Client: The target is a YdhG-like domain-containing protein from Campylobacterales: MKRTSFEKDINGEYAELFLSVRDFIKICIGNDVKEKYSENITTLYSKEGGFCYIKVKDDYIHIGWFRGRHIADKYNFLFGKGKTIRGQKIYKLDKIARDTIKYYVNKTLIFLFEYNGLKNLKNN

The starting design is a 65-residue minibinder: DEDLDLEYMIFIIEVLMRNGMEFEDLTDAEQDVLMATARRLGNNYPREERARMLRRALAEFRAAQ

Predicted structure:
């Protein structure tokens, strides 16, 4: 039986950081947050859609923001190419990390609400 | 109620990471090819067959550049 990325991360050297980042993102998302566990990532989503994936990578937590391209990156922490996903590295869950994660969650929520609203109008 | 595009994106990320690649490092066109392929395949094939088809689609796209 293959272990999920979640099981590996919570049993690894950076488990405390991983769990604190994961828990903080869930607090920011709110009541309806759900998790999906797969071989290489842990995914955080809600009924509105996907927010991000997380995993331990080397000595940091990698957060992949699914809608990162659409976030105005006022902190200049996001990296990546292409249409959608942007990454963030968390070495420590300090005030700046918490402020940036909260900001990215809030911007993702706004995007998902607008996206789902436009989709509903097109279907009607 | 399920976001099928989220399922396809997660599956693509898993396939890429198995092969040492990050979704964030792909070009717009490469991401489009993989999403289009995943949508075309749906859930109508075994998981490992879908993974092989995604890898093939990316390789063929890159070879045509």
């Amino acid at each position: 039986m293959k272990r999920t990325s979640f099981e590996k991360d919570i049993n690894g050297e950076y488990a405390e950081l991983f769990l604190s980042v994961r828990d903080f993102i869930k607090i920011c998302i709110g009541n309806d947050v759900k998790e999906k566990y797969s071989e290489n990532i842990t995914t955080l989503y809600s009924k509105e859609g996907g927010f991000c994936y997380i995993k331990v990578k080397d000595d940091y937590i990698h957060i992949g923001w699914f809608r990162g391209r659409h976030i105005a990156d006022k902190y200049n922490f996001l990296f990546g190419k292409g249409k959608t996903i942007r990454g963030q590295k968390i070495y420590k869950l300090d005030k700046i990390a918490r402020d940036t994660i909260k900001y990215y969650v809030n911007k993702t929520l706004i995007f998902l609400f607008e996206y789902n609203g436009l989709k509903n109008l097109k279907n009607n | 109620d399920e976001d099928l595009d989220l399922e396809y994106m997660i599956f693509i990320i898993e396939v890429l990471m198995r092969n040492g690649m990050e979704f964030e490092d792909l070009t717009d066109a490469e991401q489009d090819v993989l999403m289009a392929t995943a949508r075309r395949l749906g859930n109508n094939y075994p998981r490992e067959e879908r993974a092989r088809m995604l890898r093939r689609a990316l390789a063929e796209f890159r070879a045509a550049q």

Where does it sit?

Consultant: Its first helix lays L6, M9, I10, I13 and M17 across the target's strands and loops, including I41, Y53, F66 and I85. Binder E14 hydrogen-bonds to the target's S38–I41 loop, binder E24 to target Y53 and H62, and the second helix meets target K83. Every structure and effect on binding here is computed rather than measured.

Client: What happens with E14→M and D32→S?

Consultant: This variant is expected to be a weaker binder. Methionine cannot make E14's hydrogen bonds to target S38 and N40, and serine cannot keep D32's salt bridge to target K83. Either loss could matter, but the variant has no reliable placement.

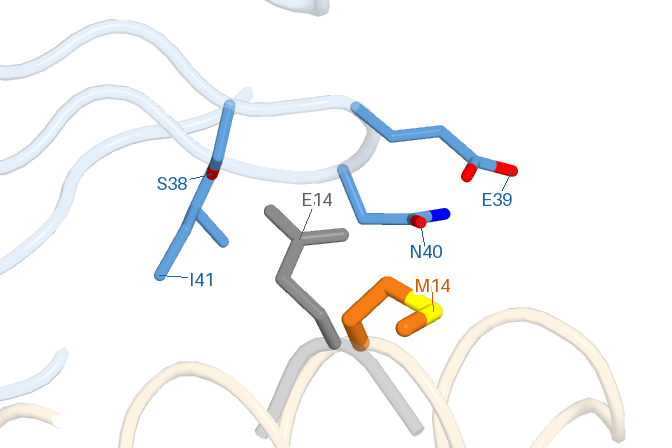
E14→M beside target S38, E39, N40 and I41, with the old side chain gray, the new one orange and target residues blue. Dashes in these pictures mark polar contacts in a single prediction; the text goes by what most predictions agree on, which may be fewer bonds.

Client: And I13→F, M17→Q, R18→K and L26→V?

Consultant: A much weaker binder is expected, with an uncertain pose. Binder I13 and M17 both rest against target I41 and Y53, so a bulky ring and a polar amide may fit that patch poorly.

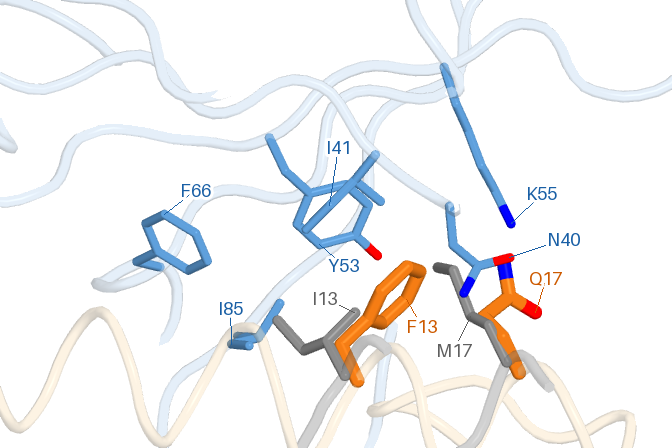
I13→F and M17→Q near target I41, Y53, K55 and I85.

Client: What about the smaller side chains of I10→A and F23→V?

Consultant: They are expected to make a weaker binder. Originally I10 touches target T43 and F23 touches target I85. Trimming both probably costs hydrophobic contact, though the new arrangement is unresolved.

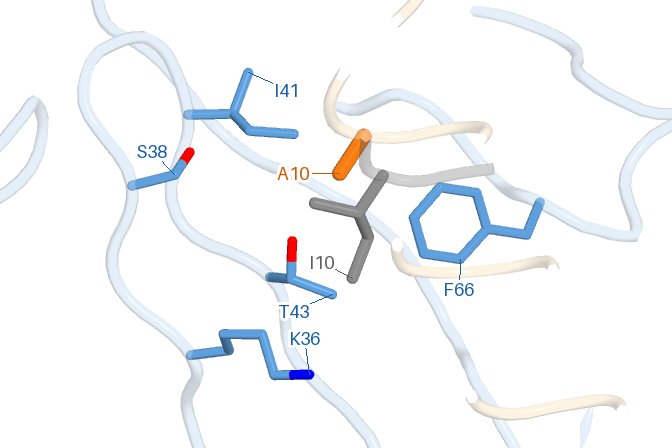
I10→A near target I41, T43 and F66.

Client: How do E14→Y and E24→F fare?

Consultant: Expect a far weaker binder. Aromatic rings replace the carboxylates that hydrogen-bond to target S38, N40, Y53 and H62, plausibly removing two polar anchors at once. No dependable pose emerges.

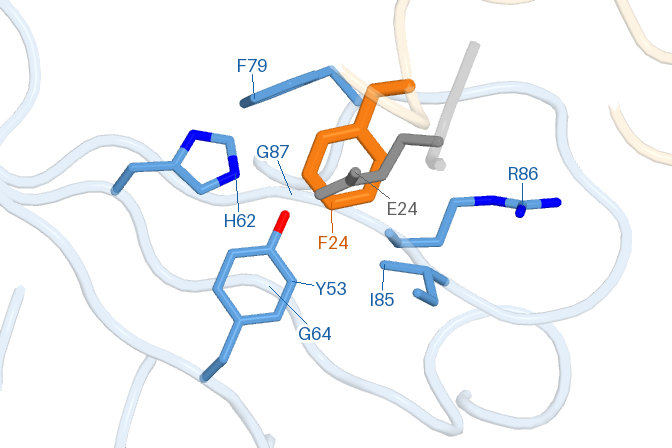
E24→F among target Y53, H62, F79 and I85.

Client: Suppose L6→Q comes with E14→H?

Consultant: The pair is expected to give a much weaker binder. L6 lies against target Y45, G50 and F66, and histidine may not reproduce E14's bonds to the target loop. Without a trustworthy structure, the cause stays open.

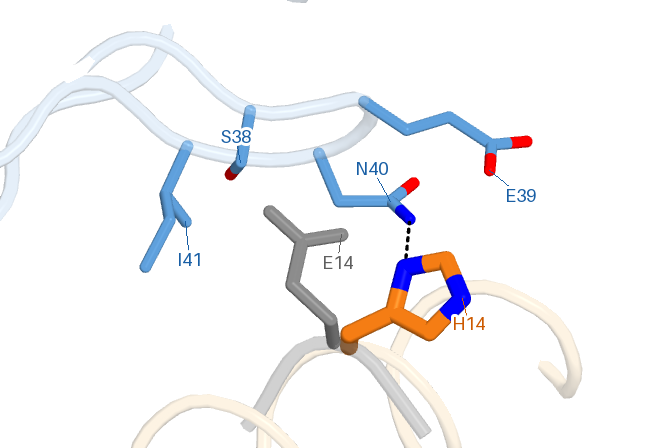
E14→H beside the target's S38–I41 loop.

Client: What of M9→F, I10→W, F23→W and E24→L?

Consultant: This is also expected to be a far weaker binder, and its position is unclear. Larger rings may crowd target T43, F66 and I85, while leucine cannot make E24's side-chain hydrogen bonds.

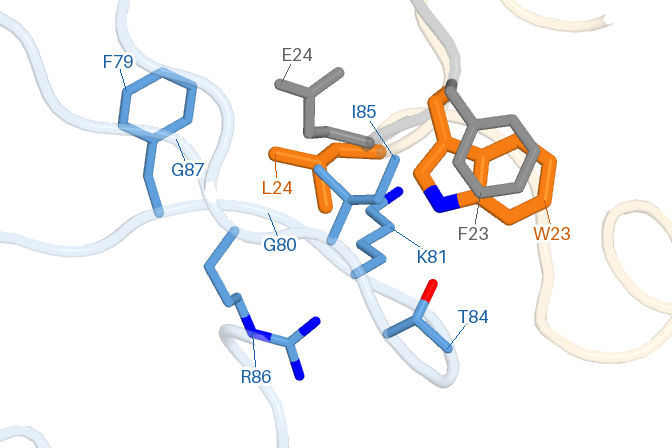
E24→L and F23→W, laid onto the earlier pose, near target F79, K81 and I85.

Client: And M9→E, I10→A, M17→E and R18→E, all in the first helix?

Consultant: The expectation is a weaker binder, with no settled pose. Charges replace two methionines that cover hydrophobic target residues, and R18's salt bridge to target E39 gives way to possible repulsion.

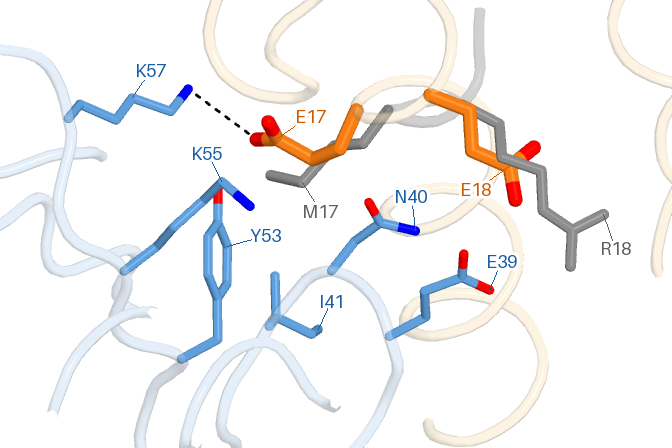
M17→E and R18→E near target E39, I41, Y53 and K55.

Client: What if M9→E joins I13→Y, F23→I and E24→R?

Consultant: That variant is expected to bind about as well as the start, so it is not kept. The pose shifts, and E9 hydrogen-bonds to the target's K83–I85 backbone and T84 side chain, where methionine offered only packing. The binder's N-terminus gains bonds to target H70 and Y115. However, I23 loses steady contact and R24 lacks the bonds to target Y53 and H62, so gains and losses may cancel.

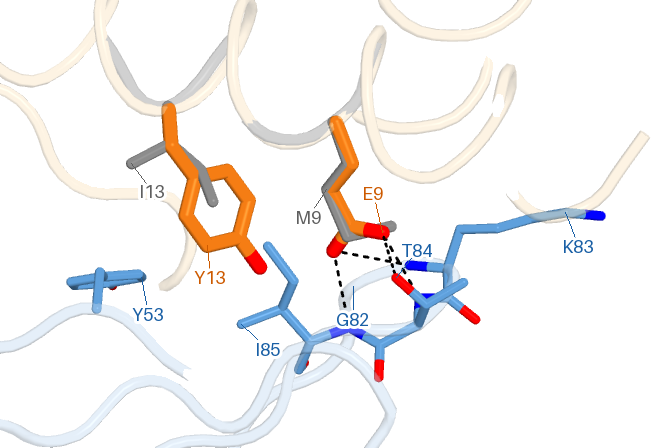
M9→E and I13→Y near target Y53 and G82–I85, with the old binder laid onto the new pose.

Client: How about L6→Q, M17→Q, E24→T and D28→Y?

Consultant: A much weaker binder is expected. Two hydrophobic contacts turn polar, threonine is probably too short to bridge target Y53 and H62, and tyrosine may disturb D28's bond to the target K83 backbone. The pose is too uncertain to tell.

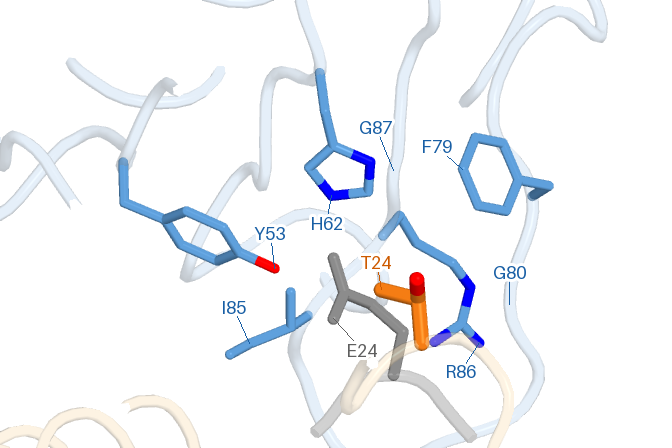
E24→T near target Y53, H62 and I85.

Client: And R18→E with Q31→Y?

Consultant: It is expected to be neither a stronger nor a weaker binder, so the start remains the best design so far. E18 faces the like charge of target E39, while Y31 trades a backbone hydrogen bond for packing against target K83 and T84. A new salt bridge from binder E7 to target K36 may compensate.

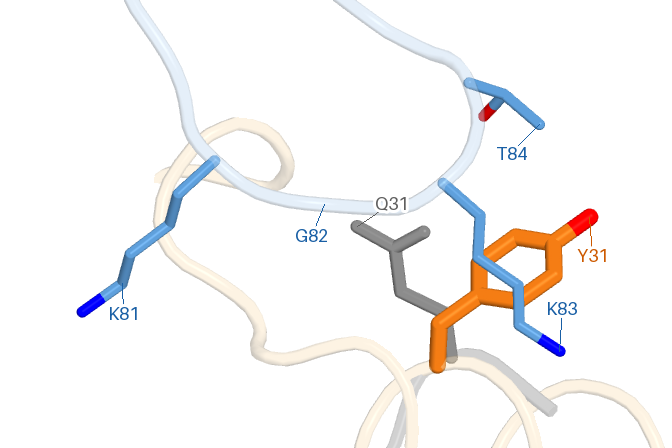
Q31→Y beside target K81–T84.

Client: What do M9→E and E22→D do?

Consultant: They are expected to make a stronger binder, which becomes the best design so far. M9 lay against target F66 and I85; in a shifted pose, E9 hydrogen-bonds to target T84 and the K83–I85 backbone. Backbone amides suit a carboxylate, making this a likely source of the gain, though not an isolated one. D22 keeps the salt bridge to target K57, and binder D1 and E2 gain bonds to target Y115 and H70.

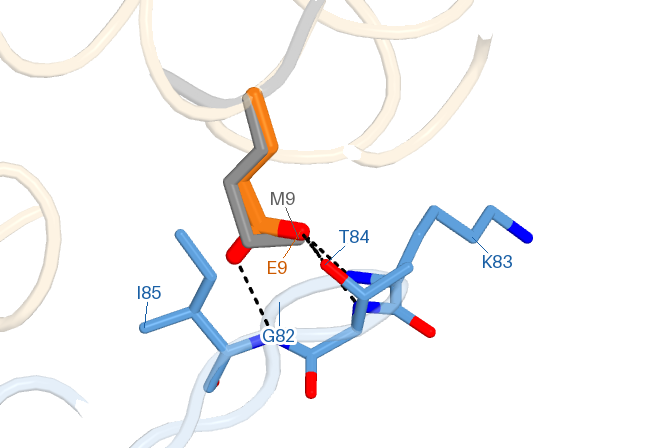
M9→E at target G82–I85, with the old binder laid onto the new pose.

Client: Building on that, what about D3→E and L6→I?

Consultant: Expect a weaker binder. E3 keeps D3's salt bridge to target R67 but loses the one to K119, along with a hydrogen bond to Y115, perhaps because it is longer. Binder I6 still meets target F66 but leaves I85.

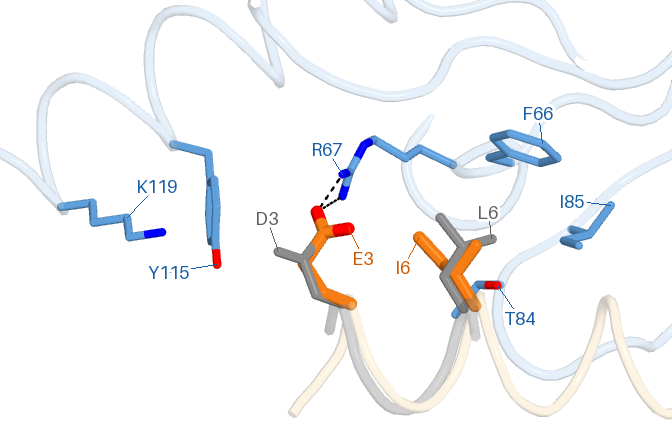
L6→I and D3→E near target F66, R67, Y115 and K119.

Client: And E9→D, E14→T, R18→Y and D28→N?

Consultant: This variant is expected to be a weaker binder. D9 and N28 preserve the earlier contacts, so suspicion falls on T14, which loses the bond to target S38, and Y18, which touches target E39 without a salt bridge.

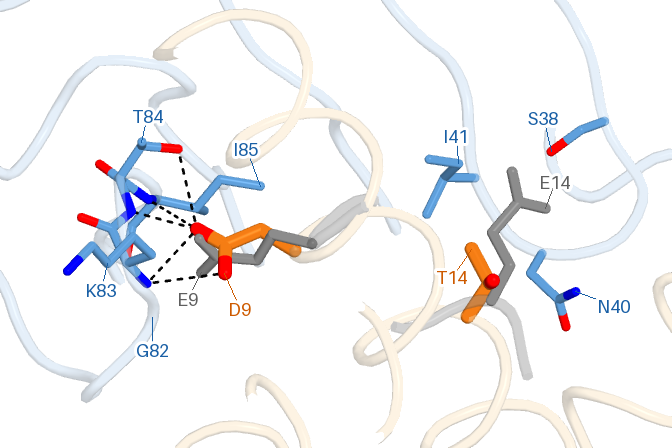
E9→D and E14→T with target S38, N40, I41 and G82–I85.

Client: What follows from E14→D and Q31→E?

Consultant: A far weaker binder is expected. The shorter D14 bonds to target N40 but no longer reaches S38 or I41, and binder R18 loses its salt bridge. Position 31 only grazes the target either way, which suggests that length at 14 matters.

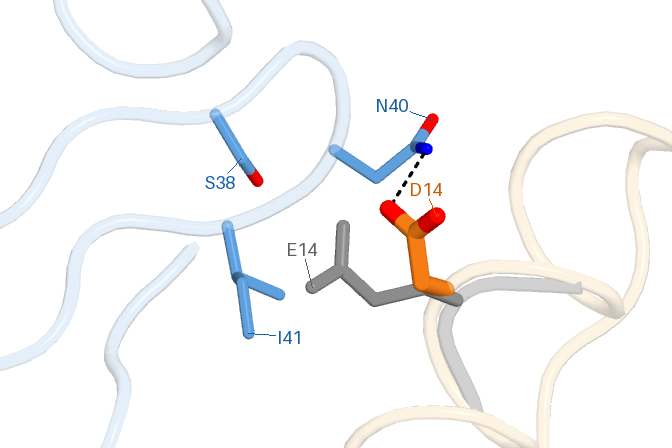
E14→D beside target S38, N40 and I41.

Client: How does L6→Q fare with D28→E?

Consultant: It is expected to be a stronger binder, and both mutations carry forward. Q6 gives up most of leucine's contact with target F66 and I85, while position 28 moves from target K81 to G82 and K83. Binder I13 gains packing against target I41 and I85, and binder E14 a bond to the target N40 backbone. These may outweigh the N-terminal hydrogen bonds that are lost.

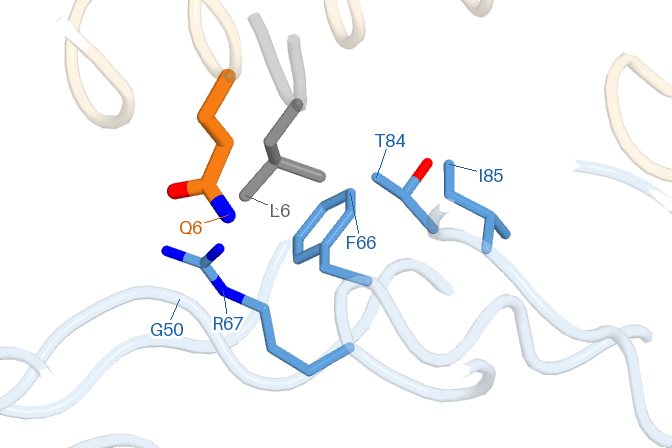
L6→Q near target G50, F66, R67 and I85.

Client: What about E2→M, I13→M, E14→S and E24→V?

Consultant: The expected result is a much weaker binder that cannot be placed reliably. It removes carboxylates that engage target R67, S38, N40, Y53 and H62, probably loosening several parts of the interface together.

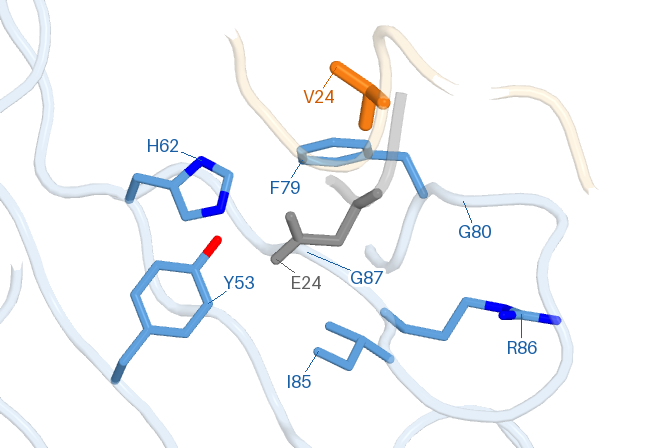
E24→V, laid onto the earlier pose, near target Y53, H62 and F79.

Client: And R18→E with N44→D?

Consultant: That is expected to be a weaker binder. Attraction to target E39 becomes likely repulsion, and binder G20 loses its backbone bond to target K57. Binder position 44 has no lasting contact before or after.

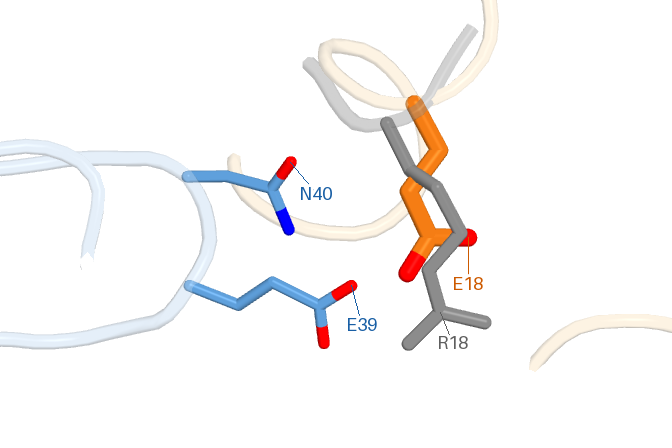
R18→E beside target E39 and N40.

Client: What happens with I10→Q, R18→E, Q31→M and A57→S?

Consultant: A much stronger binder is expected, making this the best design so far. The pose shifts, and E18 hydrogen-bonds to target N40 instead of facing E39, which may explain why the acid is tolerated here. Q10 keeps isoleucine's contact with target F66 and adds I41. M31 settles against target K81 and G82, where glutamine only brushed the loop, and binder S57 makes no steady contact. No single mutation can take the credit.

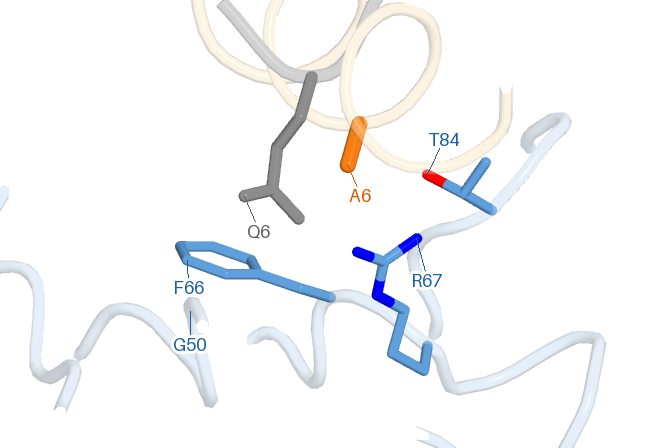
Q6→A near target G50, F66, R67 and T84.

Client: Before those four mutations, on the design that has just gained Q6 and E28, comes another variant, Q6→A with F23→Y. How does it compare with that parent?

Consultant: It is expected to be a far weaker binder and is not kept. A6, like Q6, hardly meets the target. Position 23 moves from target I85 to G82, and binder I13 also leaves I85, so uncovering that hydrophobic residue may be the cost. The variant with I10→Q therefore builds on the same parent, retaining Q6 and F23.

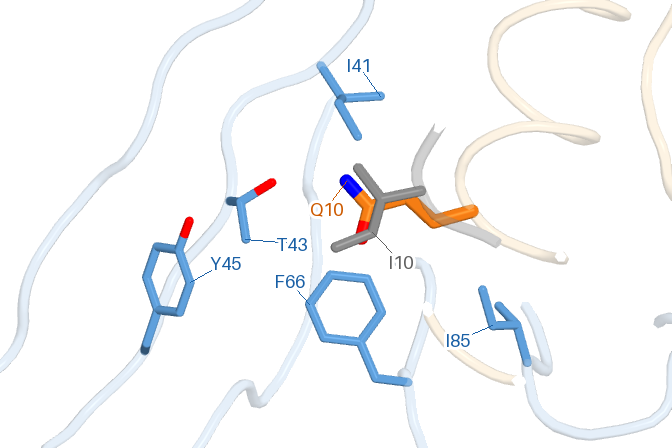
I10→Q near target I41, T43 and F66.

Client: Which design is best overall?

Consultant: The one combining L6→Q, M9→E, I10→Q, R18→E, E22→D, D28→E, Q31→M and A57→S. It is expected to be a much stronger binder than the start, with a confidently predicted interface: DEDLDQEYEQFIIEVLMENGMDFEDLTEAEMDVLMATARRLGNNYPREERARMLRRSLAEFRAAQ

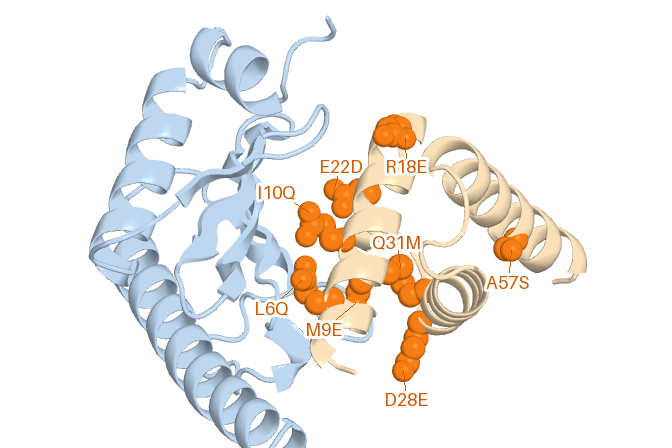
The final complex, with the target pale blue, the binder pale orange and side chains that differ from the start as orange spheres.

Client: So what does this target want?

Consultant: The predictions favor well-placed acids around a modest hydrophobic center. Binder E9 holds the target's K83–I85 backbone, and binder E14 reaches target S38 and N40. Binder E2 and D3 pair with target R67, with D3 also reaching K119, and binder D32 pairs with target K83. In the center, binder I13 and M17 cover target I41, Y53 and I85, while glutamines at 6 and 10 lie against target F66. In the final pose, binder F23 rests against target H62 and F79, and binder E24 pairs with target K89.

They disfavor replacing binder E14, even with aspartate, making M17 polar, putting an uncharged residue at 24, or loading the center with large rings. Since the mutations all come in groups, these preferences are inferences, and positions 6, 9 and 18 show that the same side chain can fare differently in different company.